Student: The target is the heterocyst frequency control protein PatD from Cyanophyceae: MASAFDSSYRQFQQRLQQLQIQVVDASPHELRVAIAEIQQMFQLQIVPLAETIEASLSTQLQSIHTEINKQLRLLETDGVFLQAARQPTTAQQRKQQINHRLDLLLQYCAASLALQPQPDVFSDASASTPESSTKAPPTESN

The starting binder is this nanobody: QVQLQESGGGLVQAGGSLRLSCAASGSIGRIDVMGWYRQAPGKQREFVAISAAGLDIYAGSVKGRFTISRDNAKNTVYLQMNSLEPEDTAVYYCNVYTINGNYWGQGTQVTVSA

Co-folded model of the target and the binder:
């Protein structure tokens, strides 16, 4: 549950980051396809995660999901405007808008992951030498 | 290489107020999330408030009483804690999530006496 939440959100995060790279050189058509894929991923893999977490956090997660959905719809519109752009300066402005919106989406992903700080040090070796990676100060000094 | 400096904790009577500060310094990069967590004796660390992209999110137990704010020019996050209750007693940790990593403060004690 907690690891499935983290895994799904990190995949979504990674896909958004890949789109940021694609913005540089991909055609408007390729970008619109990628945006649609990301919207599908959000609806099928991310939205259902609100049902898998503690009820006390579900309201906060749903609030973040509302903002993500809003930004994804605006991102789709950005893609339409980019594809319709006839001048290089307009196209560049639309790409800059897309990048800024992707940064915002990435911040919302980080906020979602932050709702459950280190939920499972017990589950894995990402803090494998258990005291160092994401914990309060290391125990070696005292 | 990010250092976090927390301040503002202490002892306060129930109904009182405290303001916590946390300044990030060093090789910070882009800051995605700044926030506050707390850990009471014998309990797990829990989320208190986070600020990301202009969205402020609160745990239900503190909503309406606590206010998070950021000064992005100083890379500093604040937690204004009003109407404090004994159950707010905990070590409060600053957290900064950046593009390069996730960083925690050393914690500051807040003690609310009845």
């Amino acid at each position: 549950m907690a690891s499935a939440f983290d895994s799904s959100y990190r995949q979504f995060q990674q896909r958004l980051q890949q789109l940021q790279i694609q913005v540089v050189d991909a055609s408007p058509h390729e970008l619109r396809v990628a945006i649609a894929e990301i919207q599908q991923m959000f609806q099928l893999q991310i939205v259902p995660l609100a049902e898998t977490i503690e009820a006390s956090l579900s309201t906060q997660l749903q609030s973040i999901h509302t903002e993500i959905n809003k930004q994804l719809r605006l991102l789709e519109t950005d893609g339409v405007f980019l594809q319709a752009a006839r001048q290089p300066t307009t196209a560049q402005q639309r790409k800059q808008q897309i990048n800024h919106r992707l940064d915002l989406l990435l911040q919302y992903c980080a906020a979602s992951l932050a709702l459950q700080p280190q939920p499972d040090v017990f589950s894995d070796a990402s803090a494998s030498t258990p005291e160092s990676s994401t914990k309060a100060p290391p125990t070696e000094s005292n | 290489q990010v250092q976090l400096q927390e301040s503002g904790g202490g002892l306060v009577q129930a109904g009182g107020s405290l303001r916590l500060s946390c300044a990030a310094s060093g090789s910070i990069g882009r800051i995605d999330v700044m926030g506050w967590y707390r850990q009471a004796p014998g309990k797990q660390r829990e989320f208190v408030a986070i600020s990301a992209a202009g969205l402020d999110i609160y745990a239900g137990s503190v909503k309406g009483r606590f206010t998070i704010s950021r000064d992005n020019a100083k890379n500093t996050v604040y937690l204004q804690m009003n109407s404090l209750e004994p159950e707010d007693t905990a070590v409060y940790y600053c957290n900064v999530y950046t593009i390069n990593g996730n960083y925690w403060g050393q914690g500051t004690q807040v003690t609310v006496s009845a």

Where do they meet?

Tutor: Mainly on the target's helices. The binder's CDR1 loop meets target D103, Q107 and A110, while CDR2 covers Q60, I64, E67, Y108 and their neighbours. CDR3 and the framework also contribute. Numbering is sequential along each chain, not an antibody scheme. All structures and binding effects here are computed, not measured.

Student: The first candidate changes I to D at position 50, L to N at position 55 and N to D at position 102. What happens?

Tutor: Predicted affinity decreases. In CDR2, I50 originally rests on target A111 and A114, and L55 on E67 and Y108; N102 in CDR3 only grazes target T134. No reliable pose emerges. Losing hydrophobic surface is a plausible cause, but the substitutions cannot be judged separately.

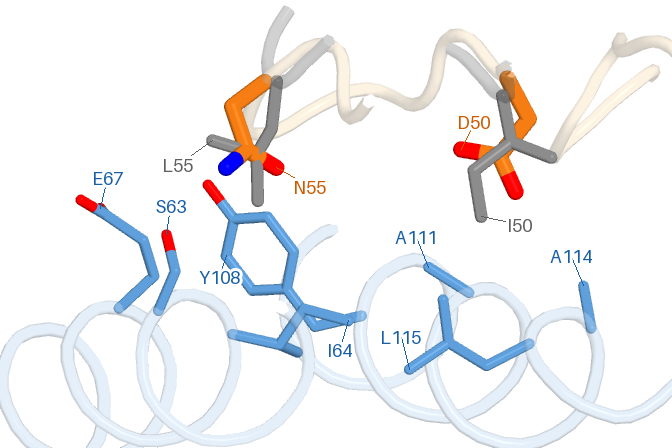
I to D at position 50 and L to N at position 55, laid onto the earlier pose, with old side chains gray, new ones orange and target residues, including Y108 and A114, blue. The close-ups each come from a single predicted structure, whose polar contacts are dashed; only those that persist from model to model count as bonds in the text.

Student: What about A to E at position 53?

Tutor: Predicted affinity decreases sharply. This CDR2 alanine lies against target Q107 and Y108, its backbone hydrogen-bonded to Q107. The candidate cannot be placed confidently, so a longer, charged side chain may fit poorly in this version of the binder.

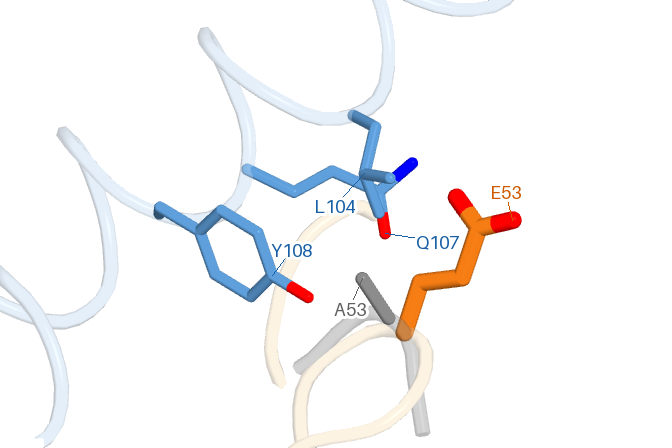
A to E at position 53, laid onto the earlier pose beside target L104, Q107 and Y108.

Student: And D to K at position 32, A to H at position 53 and L to V at position 55?

Tutor: There is a large decrease in predicted affinity. The original residues together cover target E67, Q107 and Y108. Changing charge and shape there may spoil the fit, though there is no dependable pose to show how.

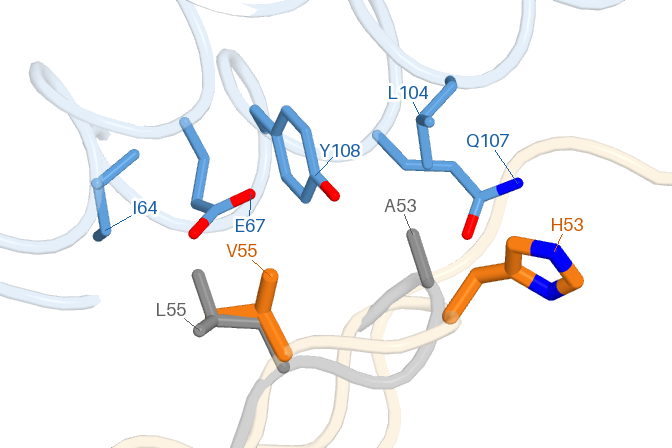
A to H at position 53 and L to V at position 55, with target E67, Q107 and Y108.

Student: What does Y to F at position 58 do?

Tutor: Predicted affinity is about the same. This CDR2 residue hydrogen-bonds to target Q60 through its backbone, and phenylalanine keeps that bond despite a shifted pose. The hydroxyl seems dispensable.

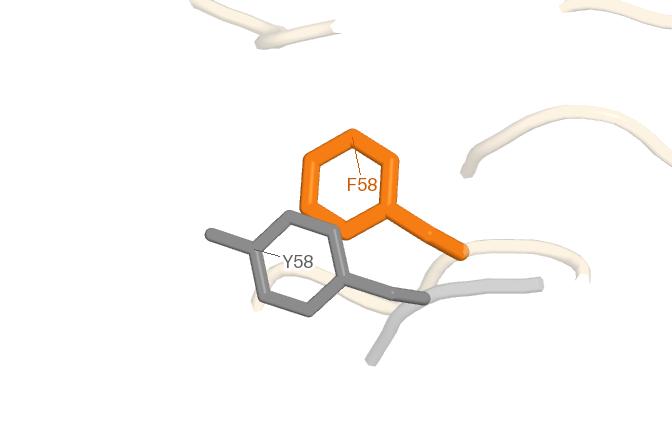
Y to F at position 58, with no target residue close enough to draw.

Student: And Y to R at position 58?

Tutor: Again, predicted affinity hardly moves. The binder adopts a different pose, where arginine only brushes target Q60 and L115. Apparently the aromatic ring matters little too. The starting design remains the running best.

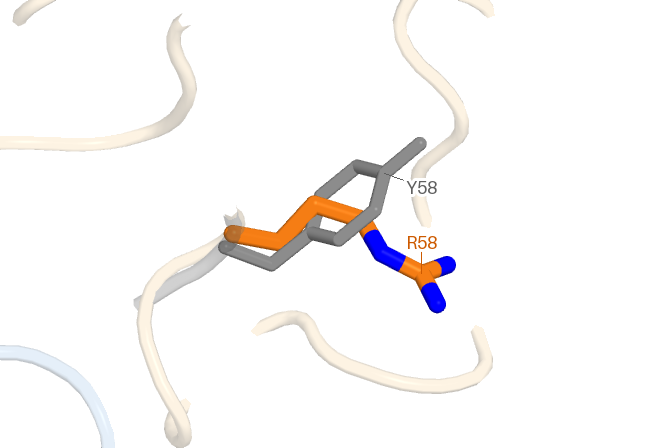
Y to R at position 58, with the old binder laid onto the new pose and no target residue near enough to draw.

Student: How does G to Q at position 101 fare?

Tutor: Predicted affinity increases greatly, making this the running best. Neither residue at this CDR3 position holds a steady target contact. The pose shifts and framework F47 gains contact with target Q60. Replacing flexible glycine might restrain the loop, but the contacts alone do not explain the gain.

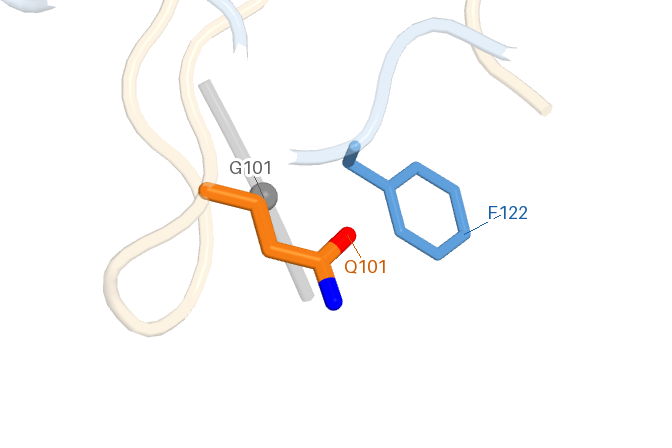
G to Q at position 101, with the old binder laid onto the new pose and target F122 drawn.

Student: What follows from D to N at position 32?

Tutor: Predicted affinity increases, and the substitution is carried forward. Aspartate in CDR1 sits against target Q107, whereas asparagine scarcely reaches it. However, binder I31 now settles onto target D103, L106 and Q107. Removing a negative charge may let the loop approach the acidic D103.

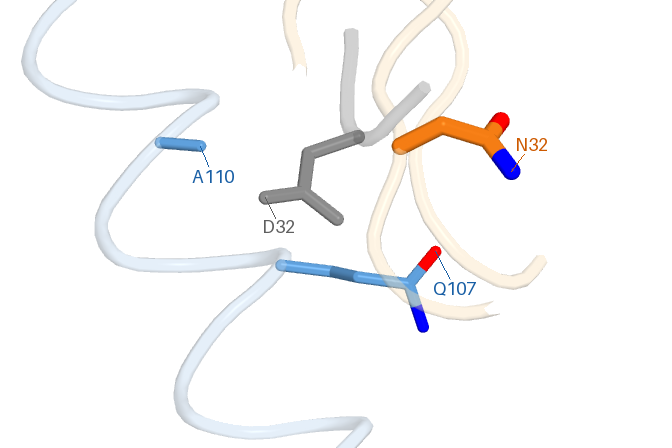
D to N at position 32, with target Q107 and A110.

Student: Suppose we combine V to I at position 33, A to E at position 53 and N to Q at position 102?

Tutor: Predicted affinity is essentially unchanged, so none is kept. In CDR1, I33 adds target Q107 to valine's contacts with A110 and A111. Binder Q102 reaches target Q118, and E53 lies against target L104, with backbone hydrogen bonds to Q107 and Y108. Glutamate can therefore be accommodated in this setting, although gains and losses may cancel.

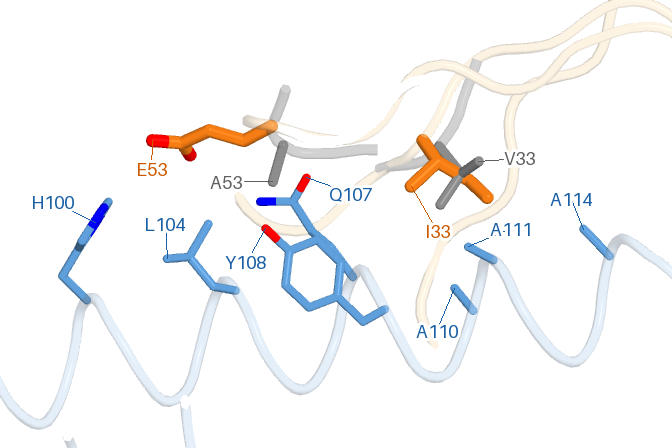
A to E at position 53 and V to I at position 33, with target L104, Q107, Y108 and A111.

Student: What about R to K at position 30?

Tutor: Predicted affinity holds steady, and arginine stays. Both side chains form a salt bridge from CDR1 to target D103, suggesting that positive charge matters more than its exact shape.

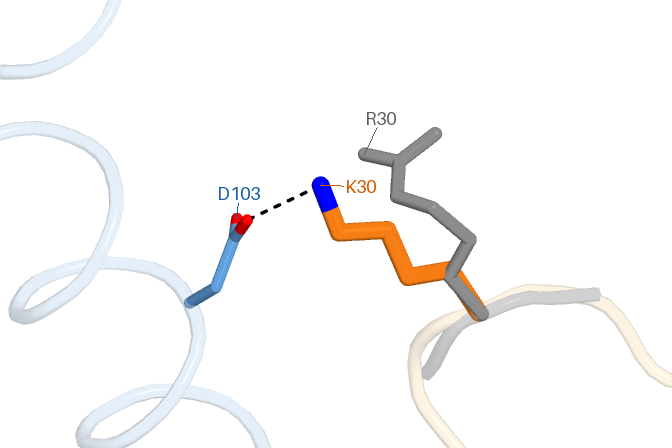
R to K at position 30 beside target D103, with the old binder laid onto the new pose.

Student: And L to T at position 55, I to V at position 99 and N to L at position 102?

Tutor: Predicted affinity decreases steeply. Leucine at 55 nestles against target I64, E67 and Y108, while threonine offers only a hydrogen bond to Y108. In CDR3, V99 and L102 make only glancing contacts. Lost packing at 55 is a likely cause, though this candidate does not isolate it.

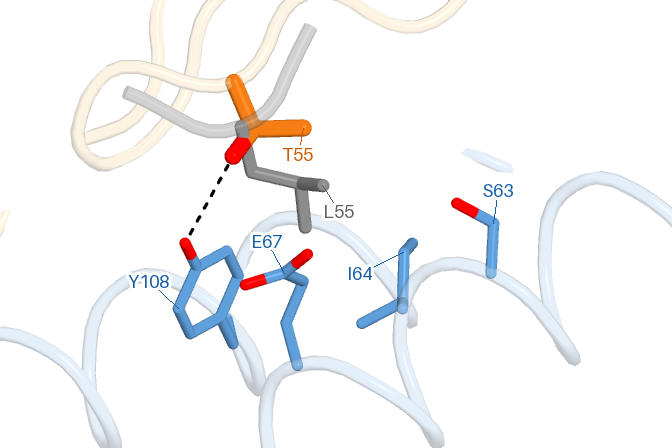
L to T at position 55, with target I64, E67 and Y108.

Student: What does L to Y at position 55 give?

Tutor: A large decrease in predicted affinity. Leucine's fit against target I64, E67 and Y108 gives way to an uncertain pose. Tyrosine's bulkier, rigid ring and polar tip may not suit that space.

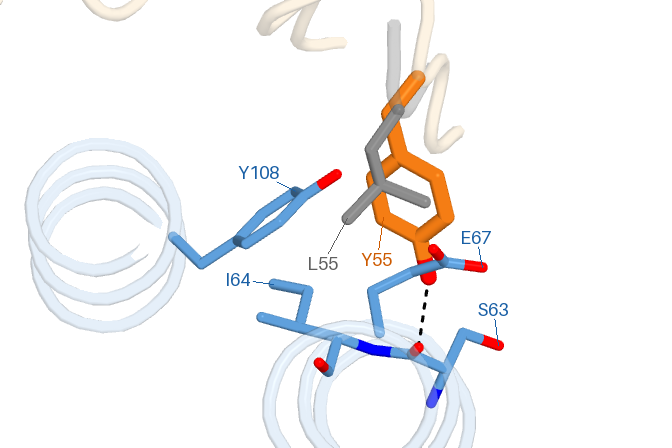
L to Y at position 55, with target I64, E67 and Y108.

Student: How about Y to W at position 97?

Tutor: Predicted affinity decreases. In the running best, this CDR3 tyrosine hydrogen-bonds to target R10 and touches A110. Tryptophan meets target L113 and A114 instead, and binder I31 loses its packing as the pose shifts. Contacts gained elsewhere apparently do not compensate.

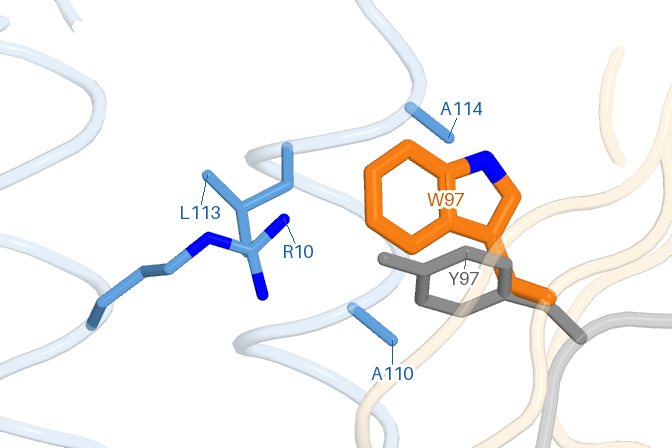
Y to W at position 97, with target R10, A110, L113 and A114.

Student: And V to I at position 33, Y to K at position 97 and N to Q at position 102?

Tutor: Predicted affinity increases, and all three join the running best. Binder I33 adds target Q107, while K97 trades tyrosine's contacts for target A114 and F122. Binder Q102, where asparagine has no steady partner, rests on target F122 and pairs backbone to backbone with S123 and A125. Binder N100 also pairs with S123. Engaging this target loop may explain the gain, but no single substitution can take the credit.

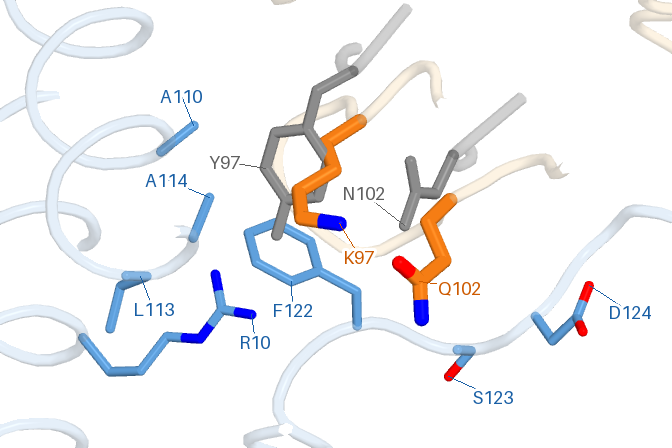
N to Q at position 102 and Y to K at position 97, with target A114, F122 and S123.

Student: What happens with N to Y at position 32?

Tutor: Predicted affinity decreases. By now N32 makes a backbone hydrogen bond to target Q107. Tyrosine instead lies across target L106, Q107 and A110, while binder R30 and I31 lose packing against D103, and I31 against L106. The ring may displace its neighbours, outweighing new framework contacts with target A127 and S128.

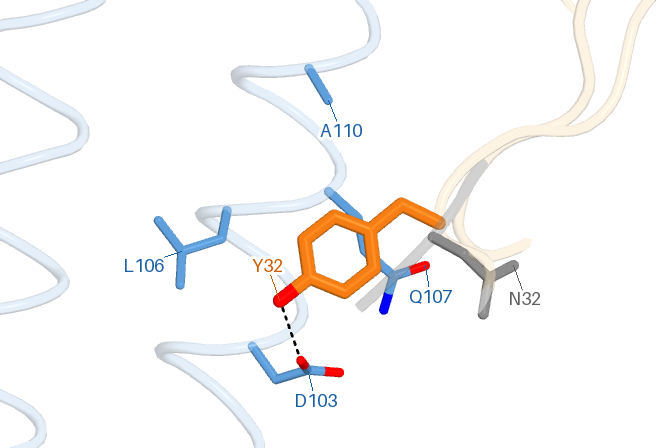
N to Y at position 32, with target D103, L106, Q107 and A110.

Student: And L to N at position 55 alone?

Tutor: Predicted affinity decreases markedly, and no trustworthy pose remains. Asparagine is close to leucine in size but polar, which suggests that the patch at target I64, E67 and Y108 needs a hydrophobic partner.

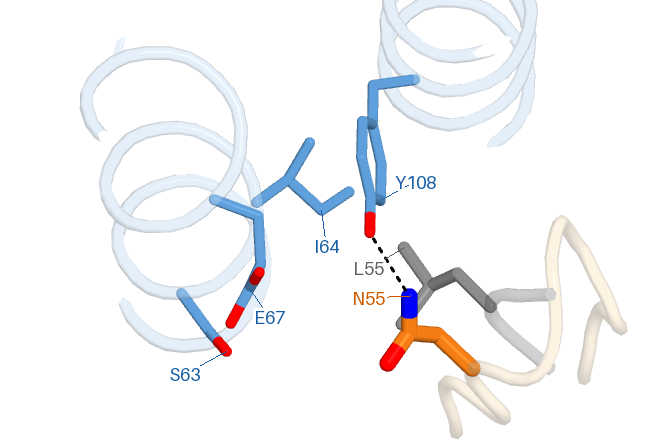
L to N at position 55, with target I64, E67 and Y108.

Student: What about A to I at position 52?

Tutor: The decrease in predicted affinity is large. This CDR2 alanine only skims target Q107, Y108 and A111, yet isoleucine leaves the binder without a reliable placement. There may be no room for a branched side chain, or it may distort the loop.

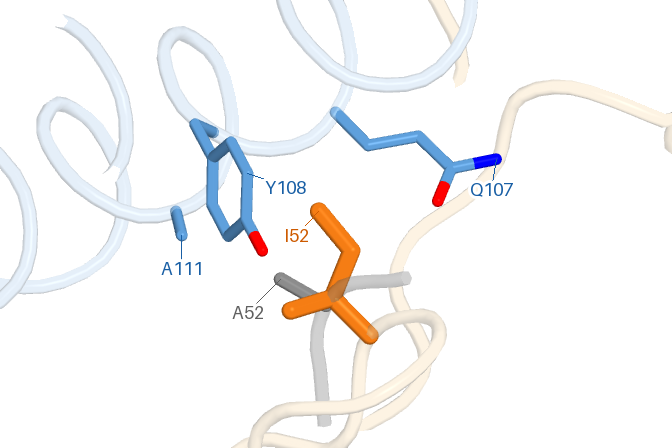
A to I at position 52, with target Q107, Y108 and A111.

Student: Which design is best overall?

Tutor: The predictions favor this one: QVQLQESGGGLVQAGGSLRLSCAASGSIGRINIMGWYRQAPGKQREFVAISAAGLDIYAGSVKGRFTISRDNAKNTVYLQMNSLEPEDTAVYYCNVKTINQQYWGQGTQVTVSA

It carries D to N at position 32, V to I at position 33, Y to K at position 97, G to Q at position 101 and N to Q at position 102. Predicted affinity increases greatly over the start, and the interface is modelled with confidence.

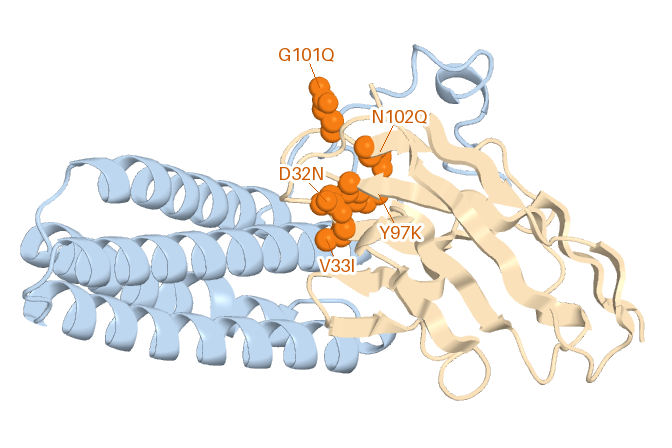
The whole final complex, with the target pale blue, the binder pale orange and side chains that differ from the start as orange spheres.

Student: So what does this target want from a binder?

Tutor: In CDR2, the predictions favor leucine at 55 against target I64, E67 and Y108, and a small residue at 52. Alanine is the safer choice at 53, while 58 is tolerant. In CDR1, they favor a positive charge at 30 for target D103, a modest, neutral side chain at 32, and aliphatic residues at 31 and 33 against the helix. In CDR3, they favor glutamine over glycine at 101, and K97 with Q102, introduced alongside I33, against the target loop around F122.

They disfavor polar or aromatic replacements at binder position 55 and added bulk at 32, 52 or 97, where a bigger side chain can cost its neighbours their contacts or unsettle the whole pose.